Researcher: The target is a DUF4286 family protein from Actinomycetes.

Target sequence: MARYLQLVETVPFAGAEAEFNCWYDEVHIPQVLTMPGFLTGQRFRLVGEDPSSVPHYLAAYEIATDDIAETFRTIRDTGPLRTKSPAIDVARSIVRMYEALGPRFTRLGGQEHSAELFPD

Starting minibinder sequence: QILEIEEDEDPEEAAEELVEEFAEENGLSEEEKERLLEVVKEFVKENPGNFSLYLFYESDDIIIIRLSNNIYLQIEKADSEIYIVPLF

The predicted pose of the binder on its target:
Amino acid sequence: MARYLQLVETVPFAGAEAEFNCWYDEVHIPQVLTMPGFLTGQRFRLVGEDPSSVPHYLAAYEIATDDIAETFRTIRDTGPLRTKSPAIDVARSIVRMYEALGPRFTRLGGQEHSAELFPD
Amino acid sequence: QILEIEEDEDPEEAAEELVEEFAEENGLSEEEKERLLEVVKEFVKENPGNFSLYLFYESDDIIIIRLSNNIYLQIEKADSEIYIVPLF
């Protein structure tokens, strides 16, 4: 089964950061993770931005699938069913998909573990 | 890789040229090209300022094209059907 990393760069509208983060964490990621093959999701904030600009964020999803084209079809078919937010500046979103080249390296001798989301 | 239509260009002519170049570069069938052109012409009528034809992903089954930062097209190679896909 092949592994992929989907990276989604997003930006809230000015003044909507709190609403954006709440929706992303409590609504959006849970919905994305219902799609087959999406194993984990983690969010990041861009470091070192101009403090006068709206912050940039990143969502990183690990995906495992035997058929990435089917994953794209699922994203297409379920997208209209996902809850939308007025807080996200969709026009500034950027999506990239990467195929894993090999094992995940770790400090503890290169052991690989499936990412397991903590329930809380 | 973002291509923009100049303000003094005919949007439909610019769309035709862009789609022809894209189809040739990426080996689209005539049917895929014709379906893509229909979608792009309609899109530029409604969005004359900003669009691109950027190959986002391709496999034996599917082609995904970025039309704008938040508008993606998906071509099913088996029947040349085109879908608008809201990638995140």
């Amino acid at each position: 089964m092949a592994r992929y990393l989907q990276l989604v760069e997003t930006v809230p509208f000015a003044g909507a950061e709190a609403e954006f983060n709440c929706w992303y964490d409590e609504v959006h990621i849970p919905q994305v993770l219902t799609m087959p093959g999406f194993l984990t999701g983690q969010r990041f904030r861009l470091v070192g931005e101009d403090p006068s600009s709206v912050p940039h964020y990143l969502a990183a999803y690990e995906i495992a699938t035997d058929d990435i084209a089917e994953t794209f079809r699922t994203i297409r078919d379920t997208g209209p069913l996902r809850t939308k937010s007025p807080a996200i500046d969709v026009a500034r979103s950027i999506v990239r998909m990467y195929e894993a080249l090999g094992p995940r390296f770790t400090r503890l001798g290169g052991q690989e573990h499936s990412a397991e989301l903590f329930p809380d | 890789q973002i291509l923009e239509i100049e303000e003094d260009e005919d949007p439909e002519e610019a769309a035709e040229e862009l789609v022809e170049e894209f189809a040739e570069e990426n080996g689209l069938s005539e049917e895929e090209k014709e379906r893509l052109l229909e979608v792009v012409k309609e899109f530029v009528k409604e969005n004359p300022g900003n669009f691109s034809l950027y190959l986002f992903y391709e496999s034996d089954d599917i082609i995904i094209i970025r039309l704008s930062n938040n508008i993606y097209l998906q071509i099913e190679k088996a029947d040349s059907e085109i879908y608008i896909v809201p990638l995140f």

Modeller: All structures and effects on binding here are computed predictions, plausible but not measured.

Researcher: Binder Tyr83, in strand 5, rests against target Arg76. How does Y83F change affinity?

Modeller: It probably leaves it unchanged, so the starting design stays the baseline. Phe83 keeps the contact, suggesting the hydroxyl is dispensable.

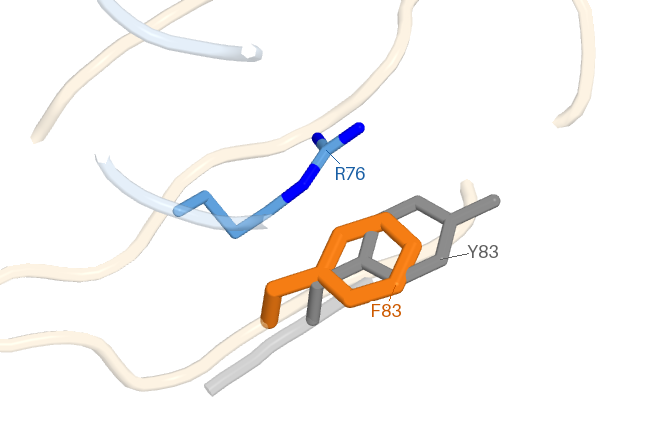
Y83F beside target Arg76, with the old side chain gray, the new one orange and the target's residues blue. The close-ups each come from a single predicted structure, whose polar contacts are dashed; the text goes by what most predictions agree on, which may be fewer bonds.

Researcher: Binder Tyr57, in strand 2, touches target Ile68 and Phe72, and loop Asn70 touches target Val90 and Ala91. After Y57H/N70Q, is binding more or less avid?

Modeller: Less avid, the prediction suggests. Gln70 keeps both partners, but His57 loses target Ile68. The smaller, more polar ring may be responsible, though neither substitution is isolated.

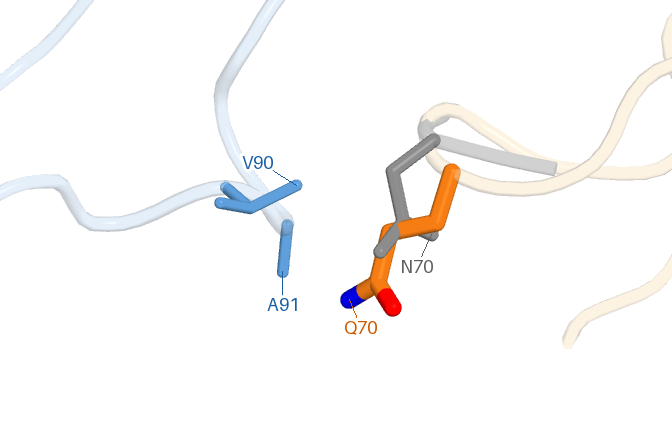
N70Q beside target Val90 and Ala91.

Researcher: Binder loop residue Asp61 only grazes target Ala69 and Arg73. How would D61W change engagement?

Modeller: It greatly weakens predicted engagement, leaving no reliable placement for the binder. Losing a negative charge near arginine, or adding bulk, could be the cause.

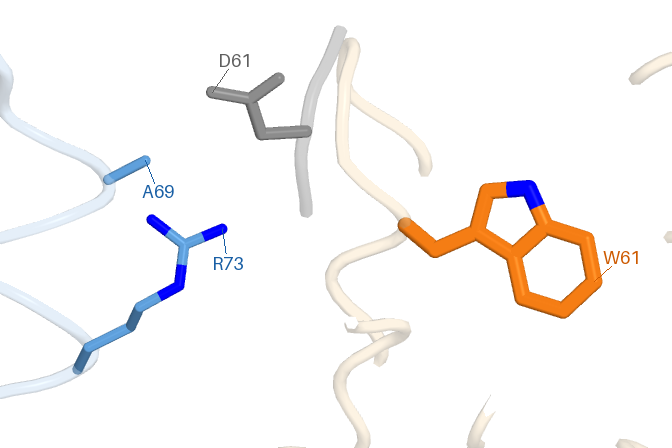
D61W laid onto the baseline pose, beside target Ala69 and Arg73.

Researcher: Binder Phe56, in strand 2, contacts target Phe72 and Arg96, and Ile64, in strand 3, meets the same phenylalanine. What does F56Y/I64L do to affinity?

Modeller: No discernible effect is predicted, and neither is kept. Tyr56 hydrogen-bonds to the target backbone at Val95, Arg96 and Met97 but leaves target Phe72, which Leu64 still touches. The polar gains may just offset lost packing.

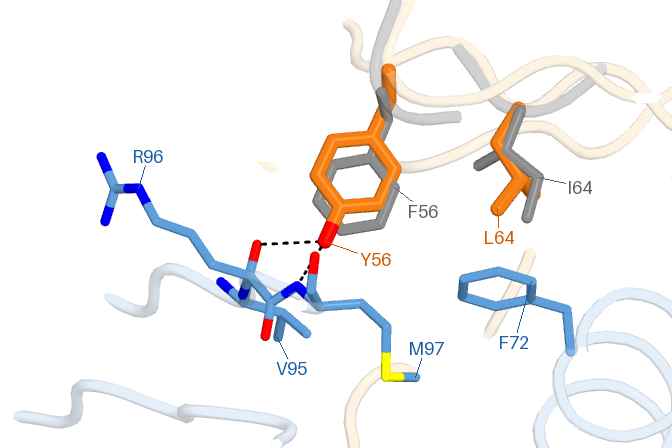
F56Y/I64L with target Phe72, Val95, Arg96 and Met97.

Researcher: Binder loop Asn69 brushes target Ala91 and Ser93, while Glu76, in strand 4, forms salt bridges with target Arg73 and Arg76. Is complex formation favoured by N69L/E76D?

Modeller: It is strongly disfavoured in the prediction, with no dependable pose. Aspartate keeps the charge but may be too short to bridge both arginines. Leu69 could also contribute.

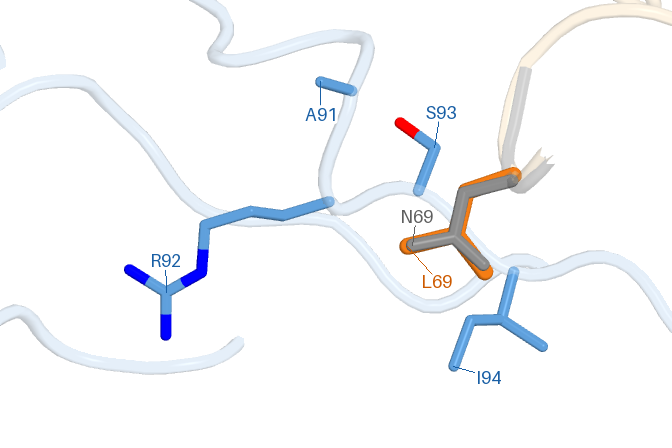
N69L laid onto the baseline pose, with target Ala91, Arg92, Ser93 and Ile94.

Researcher: Binder Leu87, in the tail, touches target Val95. Is E76K/L87F, which also replaces the bridging glutamate, predicted to strengthen or weaken binding?

Modeller: It is predicted to weaken it. Lys76 finds no stable partner, as expected beside two arginines. Phe87 reaches target Gln6, Ile75 and Val95, and the backbone of binder Pro86 hydrogen-bonds to target Arg82, perhaps cushioning the loss.

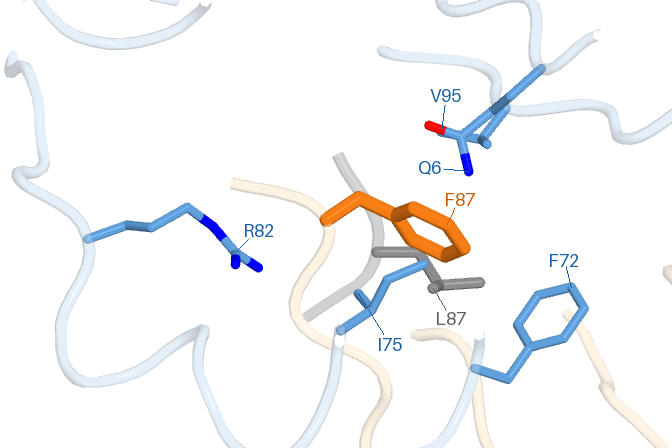
L87F among target Gln6, Phe72, Ile75, Arg82 and Val95.

Researcher: D61E/E76Y alters both binder acids near target Arg73. How does it change affinity?

Modeller: It probably lowers it sharply, and the modelled placement becomes uncertain. Position 61 keeps its charge, so tyrosine's inability to form salt bridges is the likelier cause.

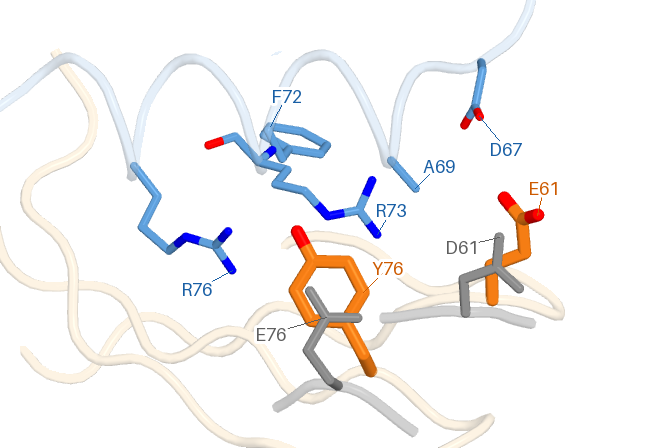
D61E/E76Y with target Asp67, Ala69, Phe72, Arg73 and Arg76.

Researcher: E76S alone swaps the bridging glutamate for a small polar residue. Is binding more or less avid?

Modeller: Far less avid, by prediction, with no trustworthy pose. This isolates position 76, where a short, neutral serine presumably cannot hold the target's arginines.

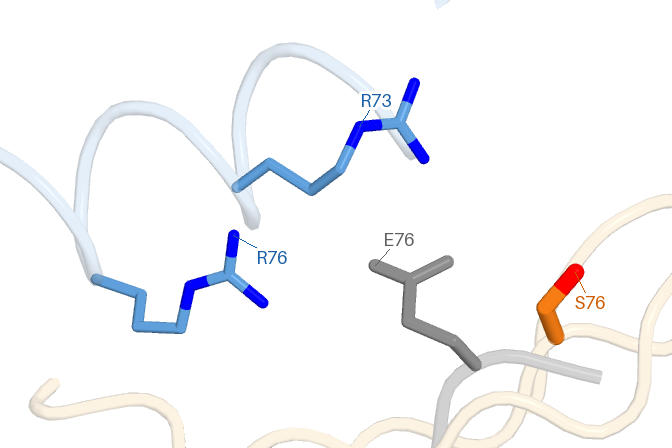
E76S beside target Arg73 and Arg76.

Researcher: How would E76M, a longer side chain facing those arginines, change engagement?

Modeller: It severely weakens computed engagement, and no clear arrangement emerges. Methionine roughly matches glutamate's reach, which points to charge as the missing ingredient.

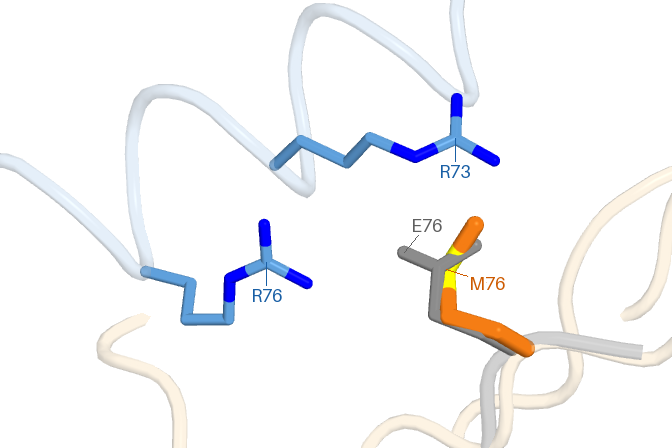
E76M laid onto the baseline pose, beside target Arg73 and Arg76.

Researcher: Binder Arg66, in strand 3, sits near the like-charged target Arg96, and Gln74, in strand 4, leans on target Arg76. Evaluate the effect of R66E/Q74L.

Modeller: Predicted affinity increases greatly, and this variant becomes the baseline. Glu66 has no steady partner, so it probably helps by relieving repulsion. Leu74 and binder Ile62 now meet target Phe72, while binder Val85 and Pro86 reach target Ile75, plausibly burying more of that helix's hydrophobic face.

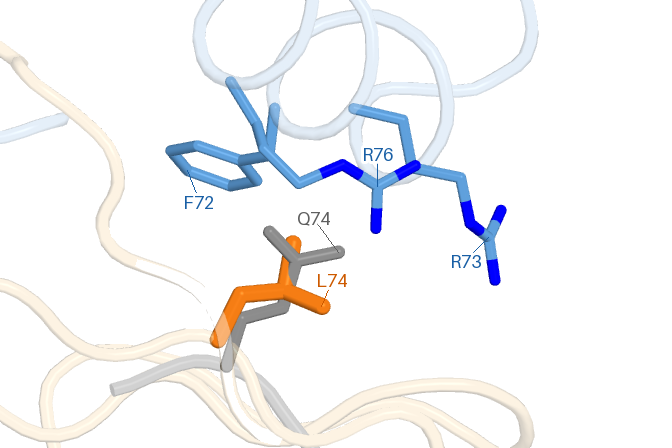
Q74L with target Phe72, Arg73 and Arg76.

Researcher: In this baseline, binder Leu87 touches target Phe72, Ile75 and Val95, and its backbone hydrogen-bonds to target Gln6. Binder Phe88 touches target Val90. Does L87Y/F88Y favour complex formation?

Modeller: It is predicted to disfavour it. Tyr88 contacts target Trp23, His28, Lys84, Ile88 and Val90 and adds backbone hydrogen bonds, but Tyr87 loses target Phe72 and the Gln6 bond. Binder Pro86 also leaves target Ile75. The added bulk and polarity may displace the tail from more useful contacts.

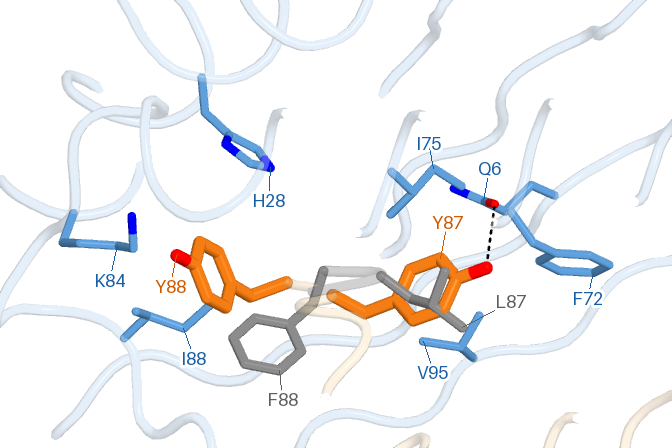
L87Y/F88Y with target Gln6, His28, Phe72, Ile75, Lys84, Ile88 and Val95.

Researcher: Binder Asp61 skims target Arg73, and Ile84, in strand 5, skims target Arg76. Should D61Y/I84L strengthen or weaken binding?

Modeller: It is predicted to weaken it greatly. Both contacts stay marginal and binder Pro86 loses target Ile75, which hardly explains so large a drop. As with D61W, the lost charge may matter.

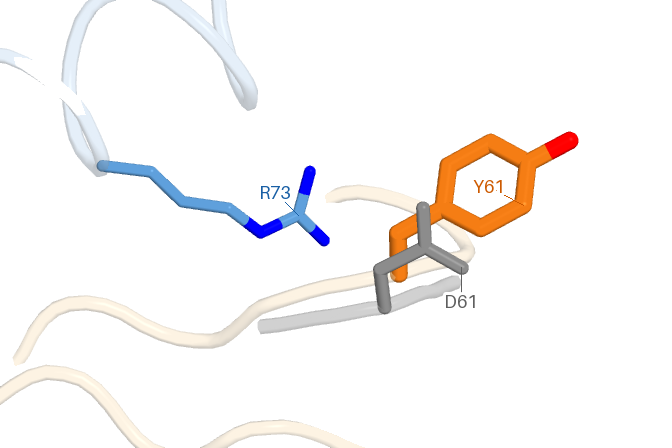
D61Y beside target Arg73.

Researcher: Binder Glu66 has no lasting target contact. How does reverting it with E66R change affinity?

Modeller: The prediction is that it lowers it. Arg66 finds no partner either, and binder Tyr72 loses target Val95. Since Leu74 remains, this credits Glu66 with some of the earlier gain, probably through its charge near target Arg96.

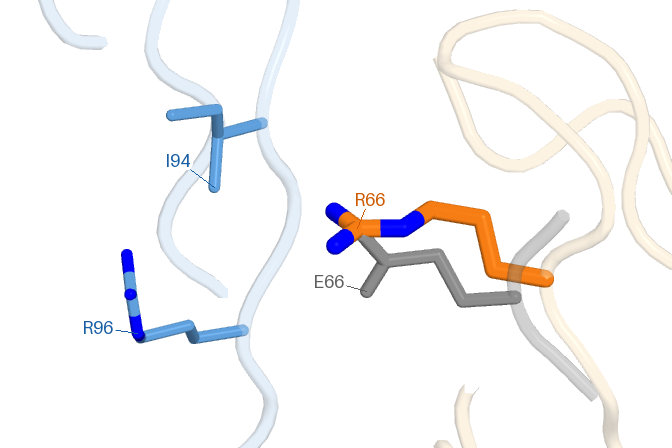
E66R with target Ile94 and Arg96.

Researcher: The binder's last residue, Phe88, lies against target Val90. After F88L, is binding more or less avid?

Modeller: More avid, as modelled, and F88L joins the baseline. Leu88 contacts target Val90, Ser93 and Val95, and its backbone hydrogen-bonds to target His28. A smaller aliphatic side chain seems to fit better here, although binder Asn70 loses target Ala91.

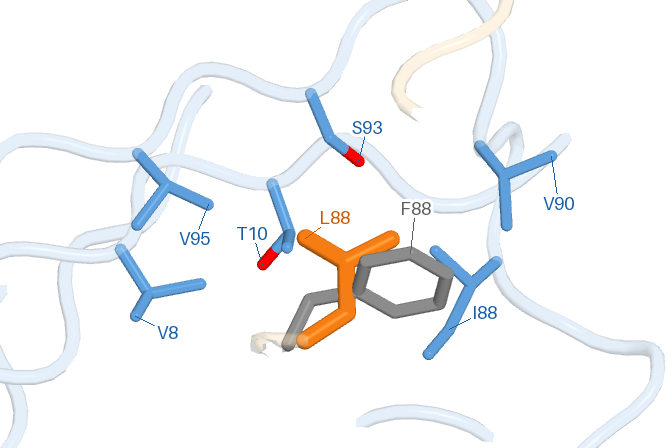
F88L among target Val8, Thr10, Ile88, Val90, Ser93 and Val95.

Researcher: Binder Tyr54, in strand 2, has no steady target contact, while Tyr83 still meets target Arg76. How would Y54E/Y83F change engagement?

Modeller: It weakens predicted engagement greatly. Phe83 keeps its contact and Glu54 makes none, but binder Leu87 loses target Phe72 and the Gln6 bond. Y83F alone is neutral in the starting design, so suspicion falls on Glu54, which may disturb the binder's own sheet.

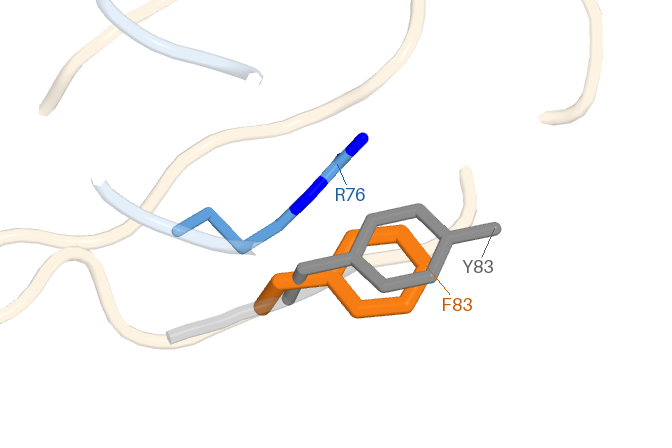
Y83F beside target Arg76.

Researcher: Y83W/P86L changes that same tyrosine and the binder's tail Pro86, which touches target Ile75 and Gly79. What is the effect on affinity?

Modeller: Computed affinity decreases steeply. Trp83 keeps target Arg76, but Leu86 trades target Ile75 for Pro80. Binder Leu87 loses its hydrogen bond, and Leu88 leaves target Val90 and Ser93. Proline's rigidity may position the tail, though tryptophan could share the blame.

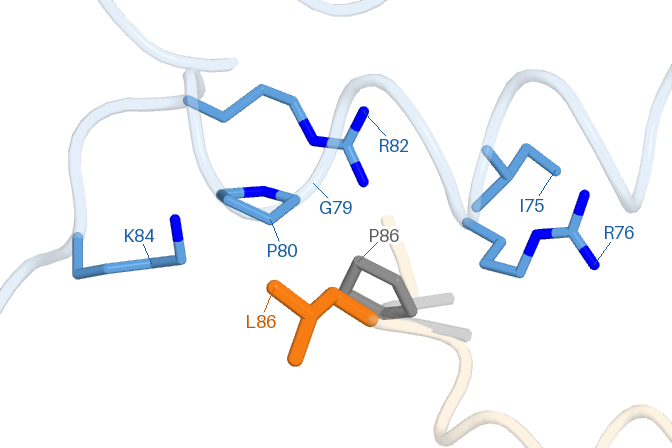
P86L with target Ile75, Arg76, Gly79, Pro80, Arg82 and Lys84.

Researcher: Binder loop Leu28 makes no consistent target contact, and Tyr57 spans target Ile68 and Phe72. Is complex formation favoured or disfavoured by L28F/Y57H?

Modeller: Heavily disfavoured, according to the prediction. His57 keeps only target Ile68, and binder Leu87 loses its hydrogen bond. In both variants carrying it, histidine covers just one of tyrosine's two partners. Phe28 gains no target contact but might strain the fold.

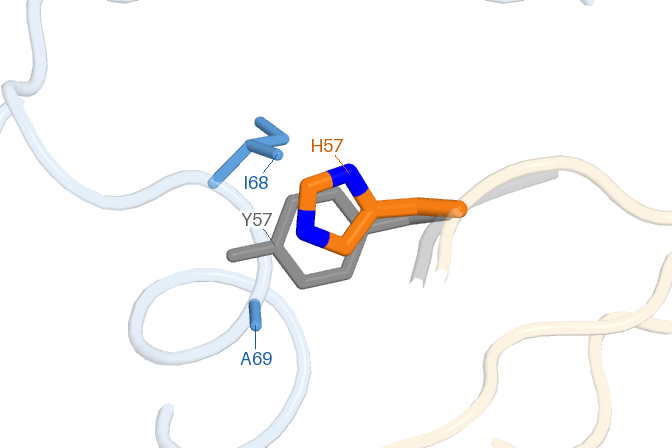
Y57H with target Ile68 and Ala69, the old binder laid onto the new pose.

Researcher: Binder Phe56 now sits against target Phe72, Val95 and Arg96. Is F56D predicted to strengthen or weaken binding?

Modeller: It is predicted to weaken it. Asp56 holds no target residue, despite the nearby arginine, and binder Leu87 slips off target Phe72 and Ile75. This spot apparently needs a ring's surface more than a complementary charge.

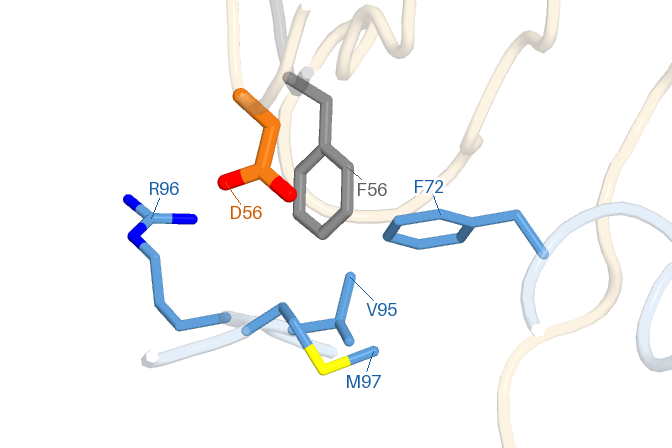
F56D with target Phe72, Val95, Arg96 and Met97.

Researcher: Binder Ile64 touches target Phe72, and Glu76 still bridges the two target arginines. How does I64W/E76I change affinity?

Modeller: It probably lowers it drastically, with no credible pose computed. Isoleucine cannot form the salt bridges, and tryptophan may add crowding, but their effects cannot be separated.

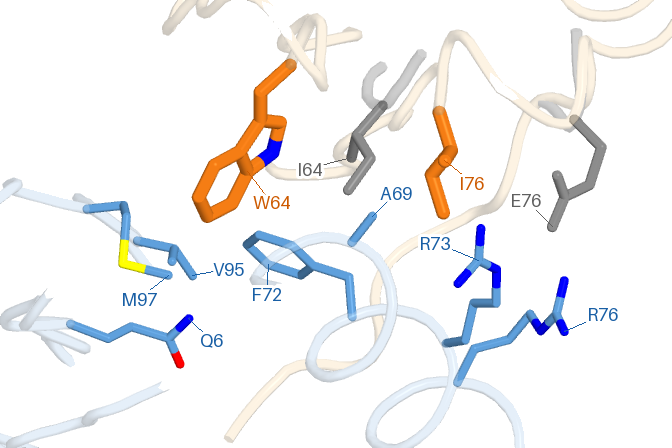
I64W/E76I with target Gln6, Ala69, Phe72, Arg73, Arg76, Val95 and Met97.

Researcher: Which design is best overall?

Modeller: R66E/Q74L/F88L, which is predicted to bind far better than the start and has a confidently modelled interface.

Final sequence: QILEIEEDEDPEEAAEELVEEFAEENGLSEEEKERLLEVVKEFVKENPGNFSLYLFYESDDIIIIELSNNIYLLIEKADSEIYIVPLL

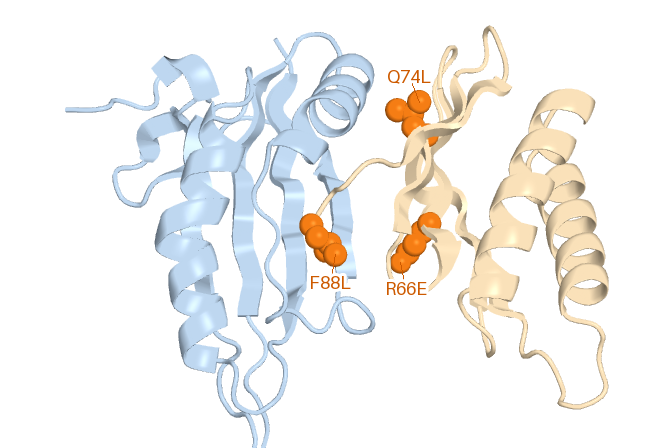
The final complex, with the target pale blue, the binder pale orange and the side chains changed by R66E/Q74L/F88L as orange spheres.

Researcher: What does this target want from a binder?

Modeller: The predictions favour hydrophobic cover around target Phe72, supplied by aromatic rings at binder positions 56 and 57 and aliphatic side chains at 62, 64 and 74. They also favour binder Glu76 facing target Arg73 and Arg76: every variant replacing it fares worse. Near target Arg96, binder position 66 does better as glutamate than arginine. In the binder's tail, Pro86, Leu87 and Leu88 suit the surface around target Ile75, Val90 and Val95.

They argue against aspartate at binder position 56 and bulky aromatics in place of Asp61. Histidine at 57, glutamate at 54, leucine at 86 and tyrosines in the tail also look worth avoiding, though that evidence comes only from paired substitutions.